# Mutating an antibody Fv against the YdaT domain

The target is a bacterial toxin YdaT domain-containing protein from Enterobacteriaceae.

Target sequence: MQIKHELIRDVVRAWAVEINRENVGRAVSIEYFRMGGGALRLLPADAQNADHVNQQNLFRWLDSDSAQSKAKVRQLLPAILSALPRQLSARLVLANSMEYRALQQARAALDEAADAYVAATVVDLVNHITGSTSASVVLH

Starting Fv, with heavy (HC) and light (LC) chains each numbered sequentially: VH: QVQLVQSGAEVKKPGASVKVSCKAFGYTSTDHAIHWVRQAPGQGLEWVGWINYYDGTTNYAQKFQGRVTMTRDTSISTAYMELSRLRSDDTAVYYCARPSPRSPGPAIWGQGTMVTVSS VL: DIQMTQSPSSVSASVGDRVTIACRASESVDIWVNWYQQRPGKAPQLLIYADNNLASGVPSRFSGSGSGTDFTLTINSLQPEDFATYYCQQQDEPPYTFGGGTKLEIK

Predicted starting complex, target first:
């Protein structure tokens, strides 16, 4: 299964919103070295300046569309999947599933419908309170 | 302890090919990289390339591009380096090496495989 | 390719001496320099990674310093077992080139 670089970026960025970039870099680095490491410019957690070096390089690679950065993220992908909380790693693993894409489209459509319903209800309430023109009936 | 064991010494004629194996013992986890480094008699170390053990992607030094092929068989924990169109100046000890859990650099080395190319 | 120029090519020193080995990269490699010790007939052993981080089991008399293009390995209080050849290697960009080596001989 080929996971798109952009999806990896988005999922890891979402995780960084929860726990910050340095903690993401540390968690990924711990898994990377536990799995045997490699040639990537990452440091084990007990090395000098490891948190700064690891987050700087991880997010530089994630945020770049260059072939070289994409290759580095591909090398790191097993460590990323192992480090991610299960709900986030599931998004990466299931990304190409027809069923998952259909679910995401349905959720987006539901959200749009809910927003439209709320907007129409607000309009109807404003019209009722202010006496302005209204034809809209908002159903619950 | 992780240990890398390489195949035995080889004697080859110019123009032939050699395939060196590097088998890992003492672990079950997937490695991310296996480096290959050679050393001609009385000379220094020379990086040949590496293979990402997870997905099989490779990076070769330009000097070896087109003559070296690195592969791996994850079912038997073995990496391979094949060098073709051998010349007398390919005579060297060939090492495989990998990082350890505490080091991004090549910390675990095989014993080396002597490859002799002579007419 | 990044060239690593190592000096001196050999050095003679006595037990207890402080020895410094230099390595210069042809372009910046930031902190990504490793140092190795190789005894005759043996595979290299990693001493230092990422400029100044000791590998597991390496005695504290070994230290690394530098950044950018100029790096040094220092051995404080030289011991008889330190008689070996030492190599630097950049691990910034492939090919991960080595220095030419420094042979350390005990007087």
């Amino acid at each position: 299964m080929q996971i798109k670089h952009e999806l990896i970026r988005d999922v890891v960025r979402a995780w960084a919103v929860e726990i910050n970039r340095e903690n993401v870099g540390r968690a990924v680095s711990i898994e990377y070295f536990r799995m045997g490491g490699g040639a990537l410019r990452l440091l084990p957690a007990d090395a000098q300046n490891a948190d700064h070096v690891n987050q700087q390089n991880l997010f530089r690679w994630l945020d770049s569309d260059s072939a070289q950065s994409k290759a580095k993220v591909r090398q790191l992908l097993p460590a990323i999947l192992s480090a991610l909380p299960r709900q986030l790693s599931a998004r990466l693993v299931l990304a190409n599933s027809m069923e998952y894409r259909a679910l995401q489209q349905a959720r987006a459509a539901l959200d749009e419908a809910a927003d439209a319903y709320v907007a129409a209800t607000v309009v109807d309430l404003v019209n009722h309170i202010t006496g302005s023109t209204s034809a809209s009936v908002v159903l619950h | 302890q992780v240990q890398l064991v390489q195949s035995g010494a080889e004697v080859k004629k110019p123009g032939a090919s050699v395939k060196v194996s590097c088998k890992a013992f003492g672990y079950t986890s997937t490695d991310h990289a296996i480096h290959w480094v050679r050393q001609a008699p009385g000379q220094g170390l020379e990086w040949v390339g590496w293979i990402n053990y997870y997905d099989g992607t490779t990076n070769y030094a330009q000097k070896f591009q087109g003559r070296v092929t690195m592969t791996r068989d994850t079912s038997i924990s073995t990496a391979y380096m094949e060098l073709s169109r051998l010349r007398s100046d390919d005579t060297a000890v060939y090492y495989c090496a990998r990082p350890s859990p505490r080091s991004p650099g090549p910390a675990i080395w095989g014993q080396g495989t002597m490859v002799t190319v002579s007419s | 390719d990044i060239q690593m120029t190592q000096s001196p090519s050999s050095v003679s020193a006595s037990v207890g001496d402080r020895v410094t080995i230099a390595c210069r990269a042809s372009e910046s490699v930031d902190i990504w320099v490793n140092w190795y010790q190789q005894r005759p007939g043996k595979a290299p052993q990693l001493l230092i990674y990422a400029d100044n981080n000791l590998a597991s089991g390496v005695p504290s008399r070994f230290s690394g310093s530098g950044s950018g293009t100029d790096f040094t390995l220092t051995i404080n209080s030289l011991q008889p077992e330190d008689f070996a050849t030492y190599y630097c290697q950049q691990q910034d960009e492939p090919p991960y080139t080595f220095g030419g080596g420094t042979k350390l001989e005990i007087k």

All structures and binding effects described here are predicted by computation, not measured in a laboratory.

## Step 1: HC H32L

What does leucine do in place of this CDR-H1 histidine? It is expected to help, and the mutant becomes the template, the best design so far and the basis for further mutations. The histidine only grazes target M35 through G38, and leucine makes no steady contact, so the contacts do not explain the gain.

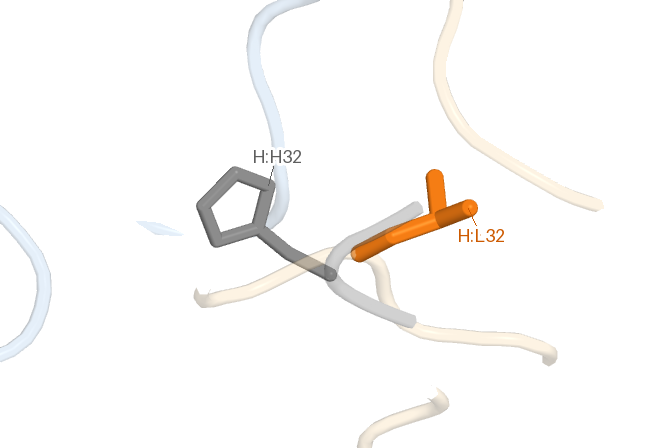
HC H32L, with the old binder overlaid on the new pose (old side chain gray, new orange); target residues, blue in close-ups, are too distant to appear here. Here and below, any dashes link polar atoms that lie close in one sampled model; the text follows the consensus of the predictions, so the two can differ.

## Step 2: LC I31V

Does removing one carbon from this CDR-L1 residue matter? The calculation strongly disfavors it, and the template stands. Isoleucine only brushes target L43 and V53, yet with valine the Fv cannot be placed reliably. Such light contacts give no clear reason for so large an effect.

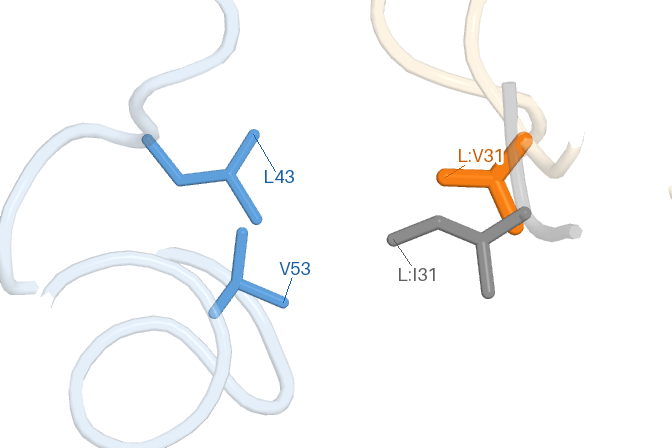
LC I31V beside target L43 and V53.

## Step 3: HC P104A

How does alanine compare with this CDR-H3 proline? The modelled interface improves, and alanine is kept. Both lightly touch target F33, G38, L42 and L43, while a marginal contact shifts from target L40 to P44. With contacts so similar, the benefit may come from releasing proline's constraint on the backbone.

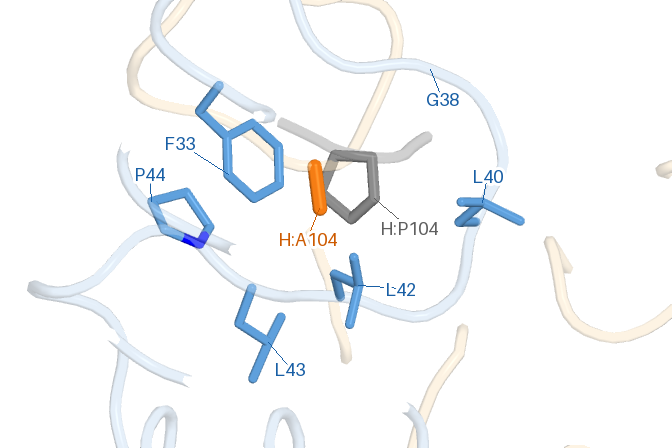
HC P104A among target F33, G38, L40, L42, L43 and P44.

## Step 4: HC Y54I/P99S and LC Y49D

What follows from exchanging these three rings? The modelled interface deteriorates sharply, so none of the mutations is kept. In the template, HC Y54 rests against target P78, HC P99 against target G38, and framework LC Y49 against target L43 and P44. The mutant has no dependable binding geometry. Aspartate beside nonpolar residues is a plausible liability, but its effect is not isolated.

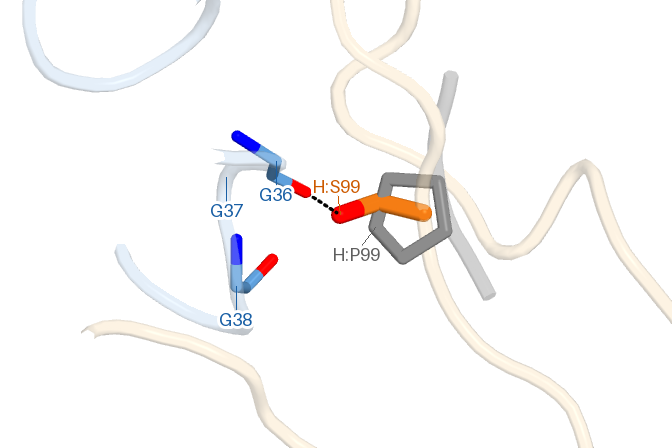
HC P99S near target G36, G37 and G38.

## Step 5: HC A33T

Does a larger, hydroxyl-bearing residue make a difference here in CDR-H1? The prediction is essentially unchanged, and alanine stays. Alanine packs against target G38 and A39, whereas threonine packs against G38 alone and gains no hydrogen bond to the target.

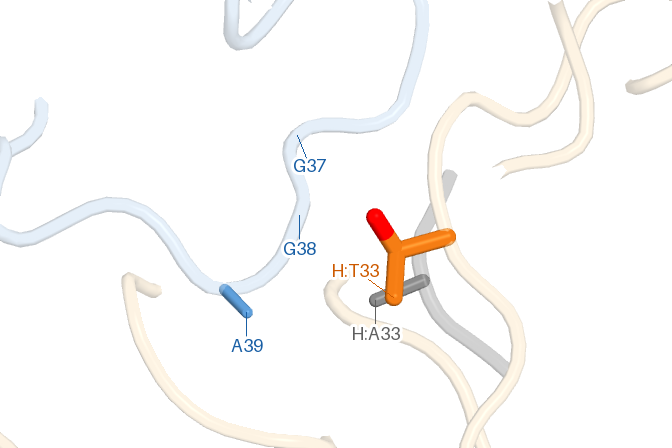
HC A33T with target G37, G38 and A39.

## Step 6: LC W32F

How does phenylalanine fare in place of this CDR-L1 tryptophan? It is expected to hurt greatly and is discarded. Tryptophan spans target loop residues R41, L42 and L43 and helix residue V53; with phenylalanine, no convincing complex emerges. The broad indole probably covers this patch in a way a smaller ring cannot.

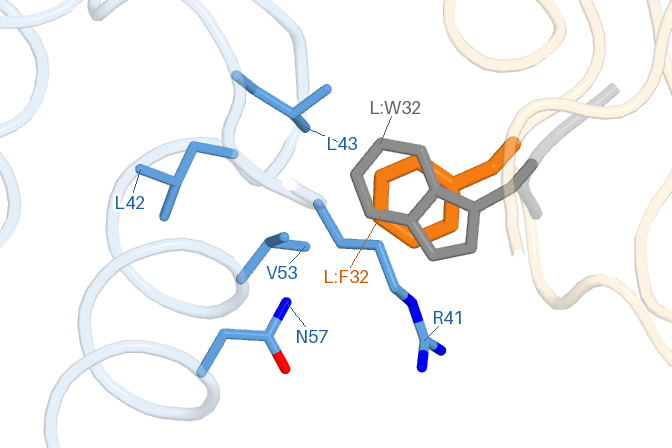
LC W32F facing target R41, L42, L43, V53 and N57.

## Step 7: HC P99V

What does valine do at this CDR-H3 position? The calculation has no real preference, so the template retains proline. Packing moves from target G38 to F33, which suggests an even trade of one nonpolar contact for another.

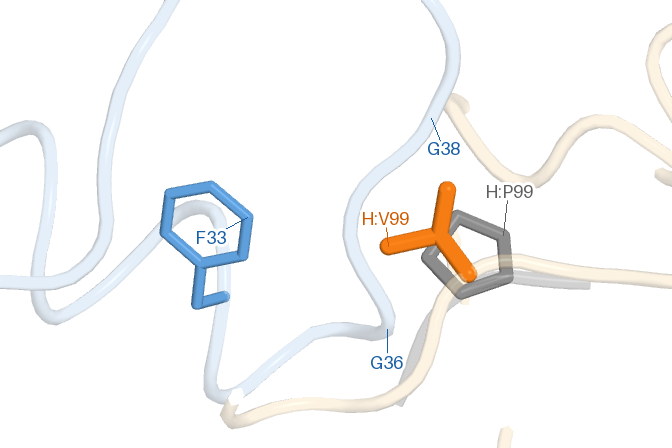
HC P99V beside target F33, G36 and G38.

## Step 8: HC D31L/A33T/N52I/S100T

What happens when all three HC loops change together? The modelled interface improves, and all four mutations enter the template.

HC D31 only skims the surface, whereas leucine packs against target helix residues Y32, M35 and P78 and forms a backbone hydrogen bond with M35. HC T33 trades packing against target G38 for a hydrogen bond to the G37 backbone. In CDR-H2, HC I52 settles against target Q75, which asparagine merely grazes. HC 100 stays marginal to target F33, and HC L32 loses packing against target G37. Added hydrophobic burial probably contributes, though no single mutation can claim the gain.

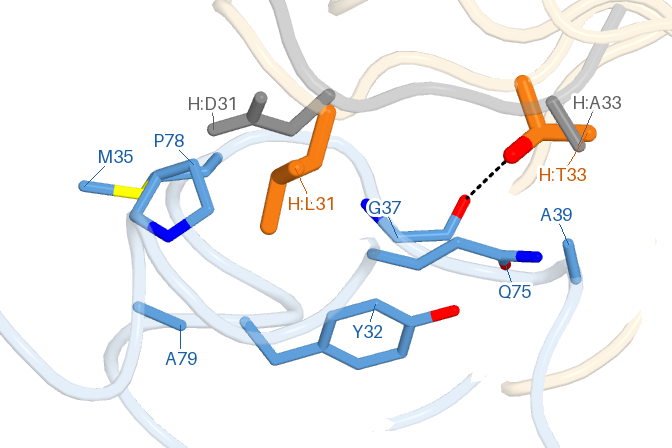
HC D31L/A33T with target Y32, M35, G37, A39, Q75 and P78.

## Step 9: HC L31D/I52N and LC N52S

What if two of those positions revert while CDR-L2 gains a serine? The calculation disfavors the set, and the template is unchanged. HC D31 keeps the backbone bond to target M35 but loses leucine's packing. HC N52 hardly reaches target Q75, and HC S29 stops packing against target M35. LC S52 gains a hydrogen bond to target Q48, apparently too little to offset the lost packing.

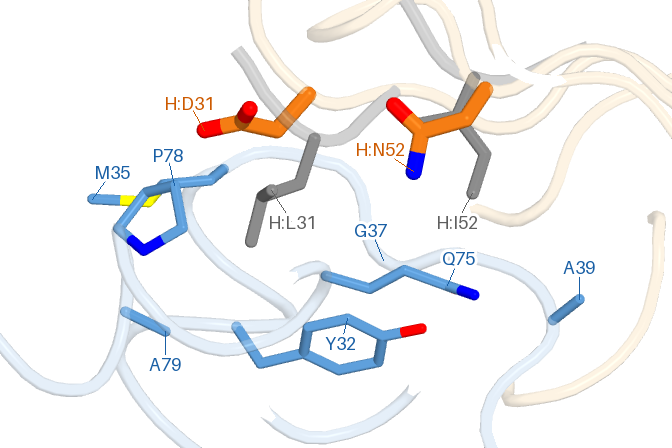
HC L31D/I52N with target Y32, M35, A39, Q75 and P78.

## Step 10: HC L32T

How does threonine compare with this leucine? It is expected to hurt, so leucine remains. Threonine preserves the backbone bond to target M35 and adds packing against G36, while neighboring HC T33 loses its hydrogen bond to target G37. Branching close to the backbone may disturb the loop, but the contacts alone do not settle the cause.

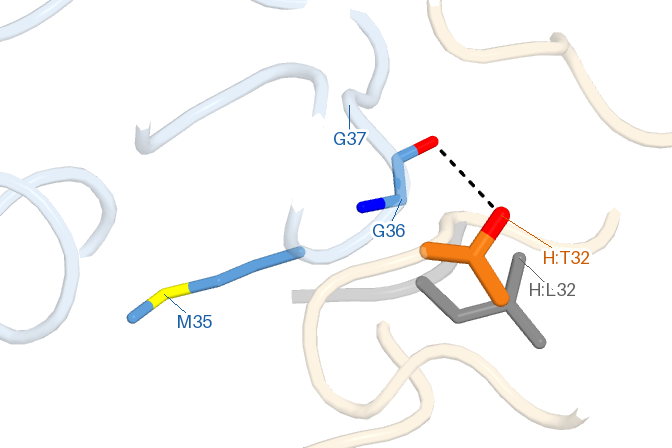
HC L32T alongside target M35, G36 and G37.

## Step 11: HC L31A/P101S/A104P and LC D92Y

What is the net effect of these four mutations? The modelled interface deteriorates, and the set is dropped. HC A31 loses both leucine's packing and its backbone bond to target M35. HC S101 stays peripheral, HC P104 adds packing against target P44, and HC P99 gains target G37. LC Y92 replaces a salt bridge to target R41 with packing. The loss at HC 31 is a likely contributor, though not tested alone.

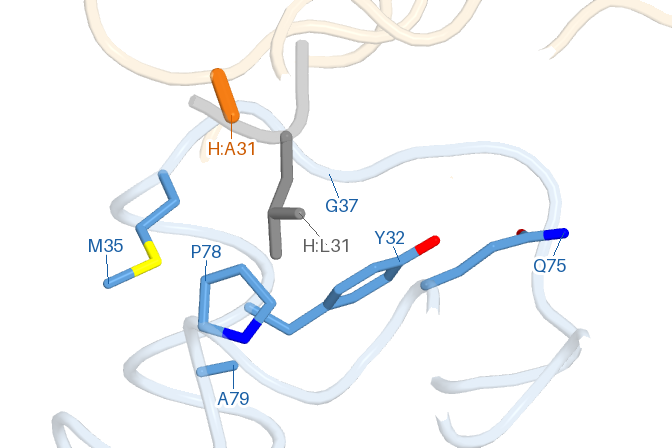
HC L31A near target Y32, M35, G37 and P78.

## Step 12: HC L32E

What does a negative charge do here? The predicted result is about level, and leucine is retained. The backbone bond shifts from target M35 to G37, and HC T30 picks up M35. HC T33 loses its bond to target G37, while HC W50 and LC Y49 lose some packing. This position seems not to require a hydrophobic side chain, perhaps because it binds mainly through its backbone.

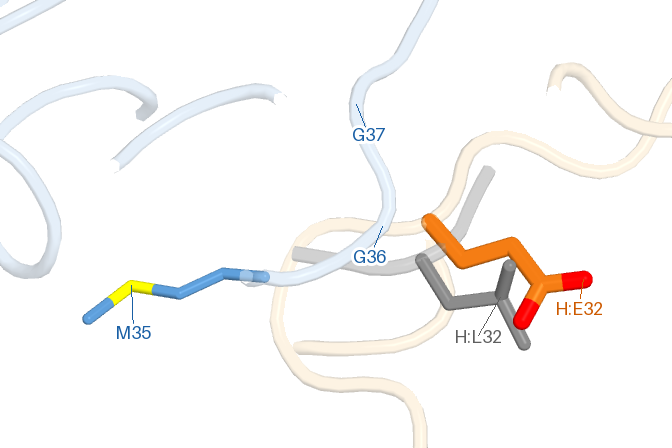
HC L32E alongside target M35, G36 and G37.

## Step 13: LC D92Y

How does this CDR-L3 mutation fare alone? The calculation favors it, and it joins the template. The backbone hydrogen bond to target R41 persists while tyrosine packing replaces the salt bridge. Elsewhere, HC T30 gains a backbone bond to target M35, and HC W50 loses packing against target A39.

An aromatic ring can lie along arginine without the cost of stripping water from a carboxylate, which may explain the gain. The setback in step 11 therefore appears to involve the accompanying HC mutations.

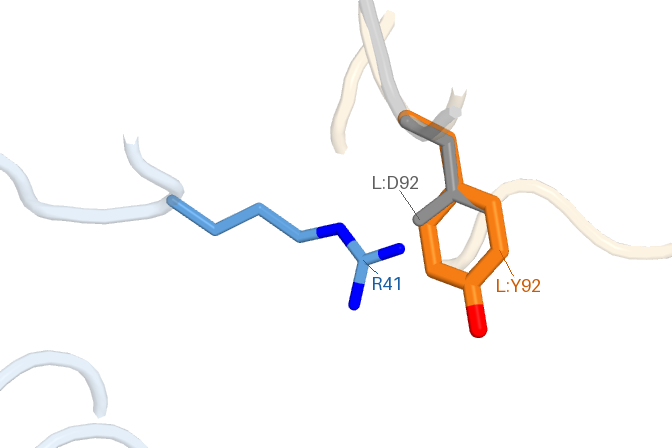
LC D92Y beside target R41.

## Step 14: HC L31D/L32H and LC N53Y/Y92T

What comes of pairing two CDR-H1 reversions with two LC mutations? The combination is expected to hurt severely and is set aside. HC 31 loses its packing, and HC 30, 31 and 32 all lose their backbone bonds to target M35. LC T92 still packs against target R41 but lacks the hydrogen bond, and LC Q91 loses its bond to target G38.

LC Y53 adds packing against target L43 and Q48, and LC E93 gains a salt bridge to target K72. These additions seemingly cannot make up for the losses.

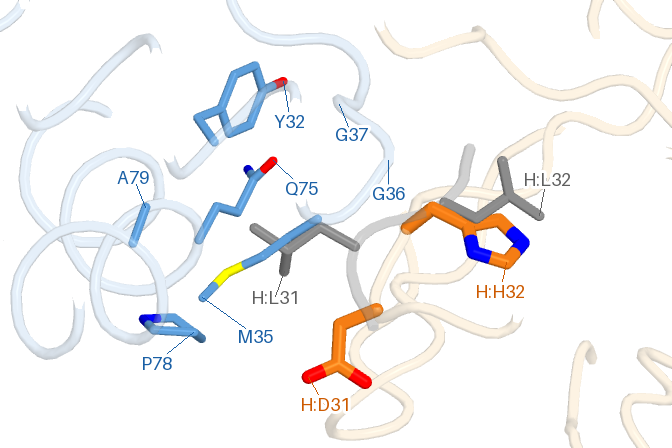
HC L31D/L32H with target Y32, M35, G36, G37 and P78.

## Step 15: LC W32P

What does proline do in this tryptophan's place? The modelled interface deteriorates drastically, and tryptophan stays. The template's packing against target R41, L42, L43 and V53 gives way to an uncertain placement of the Fv. As with phenylalanine, lost surface is a likely cause, and proline may also distort the loop.

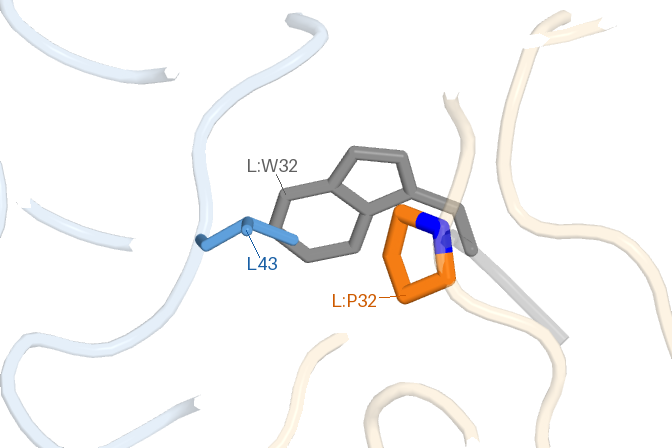
LC W32P near target L43, with the old binder overlaid on the new pose.

## Step 16: HC L31D/P101D and LC N52S

How do two aspartates and a serine affect the design? They are disfavored by the calculation and not carried forward. HC D101 gains packing against target F33, and LC S52 preserves the hydrogen bond to target Q48. However, HC 31 again loses its packing, and the backbone bonds from HC 30–32 to target M35 disappear. A loosened CDR-H1 is the likeliest explanation.

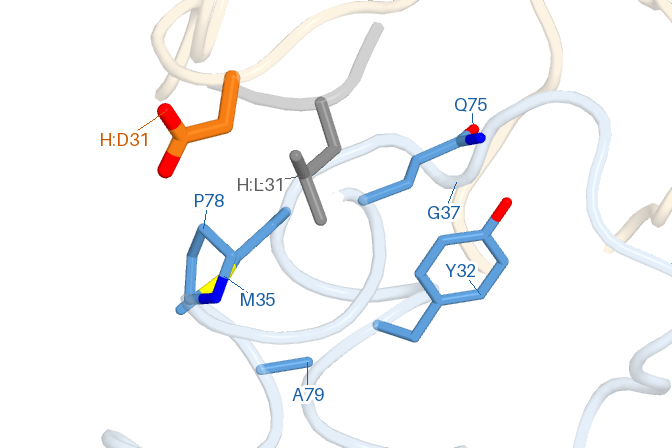
HC L31D near target Y32, M35, G37 and P78.

## Step 17: HC S29F/P99V/P101E

What results from adding a CDR-H1 phenylalanine and replacing two CDR-H3 prolines? The set is expected to help and becomes the template. HC V99 packs against target F33, G37 and G38, where proline covers only G38. HC E101 turns a peripheral position into packing against target R34, while HC F29, like serine, makes only glancing contact.

HC H35 gains a hydrogen bond to the target G38 backbone as LC Q91 loses one, and HC W50 regains target A39. Since HC P99V alone is neutral on an earlier template, the gain may depend on its companions or its new surroundings.

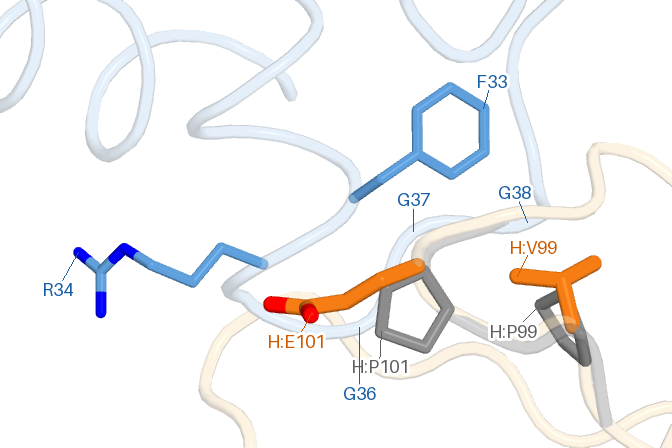
HC P99V/P101E with target F33, R34, G36, G37 and G38.

## The resulting design: HC S29F/D31L/H32L/A33T/N52I/P99V/S100T/P101E/P104A and LC D92Y

Step 17 gives the best design overall. The calculation strongly favors it over the starting Fv and models its interface with confidence.

Final sequences: VH: QVQLVQSGAEVKKPGASVKVSCKAFGYTFTLLTIHWVRQAPGQGLEWVGWIIYYDGTTNYAQKFQGRVTMTRDTSISTAYMELSRLRSDDTAVYYCARVTERSAGPAIWGQGTMVTVSS VL: DIQMTQSPSSVSASVGDRVTIACRASESVDIWVNWYQQRPGKAPQLLIYADNNLASGVPSRFSGSGSGTDFTLTINSLQPEDFATYYCQQQYEPPYTFGGGTKLEIK

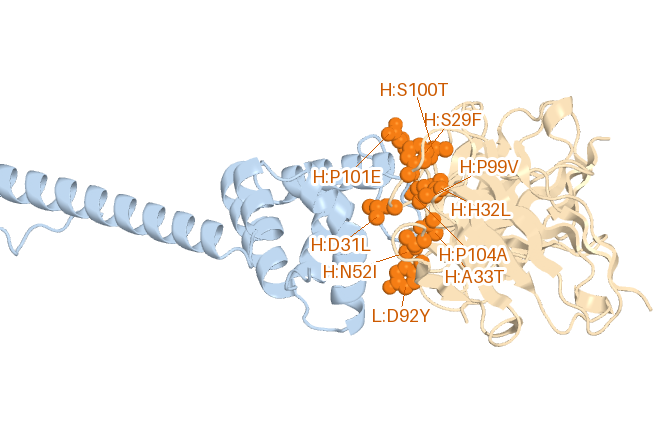
The final complex, with the target pale blue, the binder pale orange and side chains that differ from the start as orange spheres.

## What the predictions favor against this target

On the HC side, the predictions favor close backbone pairing with target M35 and the glycine-rich loop after it, where the lack of side chains leaves the main chain accessible. HC 30–33 and H35 supply the hydrogen bonds. Nonpolar packing surrounds them: HC L31 against target Y32, M35 and P78, HC I52 against target A39 and Q75, HC Y54 against target P78, and HC V99 and A104 against target F33. HC R102 retains its salt bridge to target D46, though no step tests it.

On the LC side, they favor aromatic residues: W32 across target R41–L43 and V53, and LC Y92 against target R41. LC Y49 covers target P44 and A47, while the polar LC N52 and N53 hydrogen-bond to target Q48.

The calculations argue against shrinking LC W32 or I31, and against histidine or threonine at HC 32. Every step that replaces HC L31 with aspartate or alanine is also disfavored, although each includes other mutations. Extra contacts elsewhere are not expected to pay off when that leucine's packing is lost.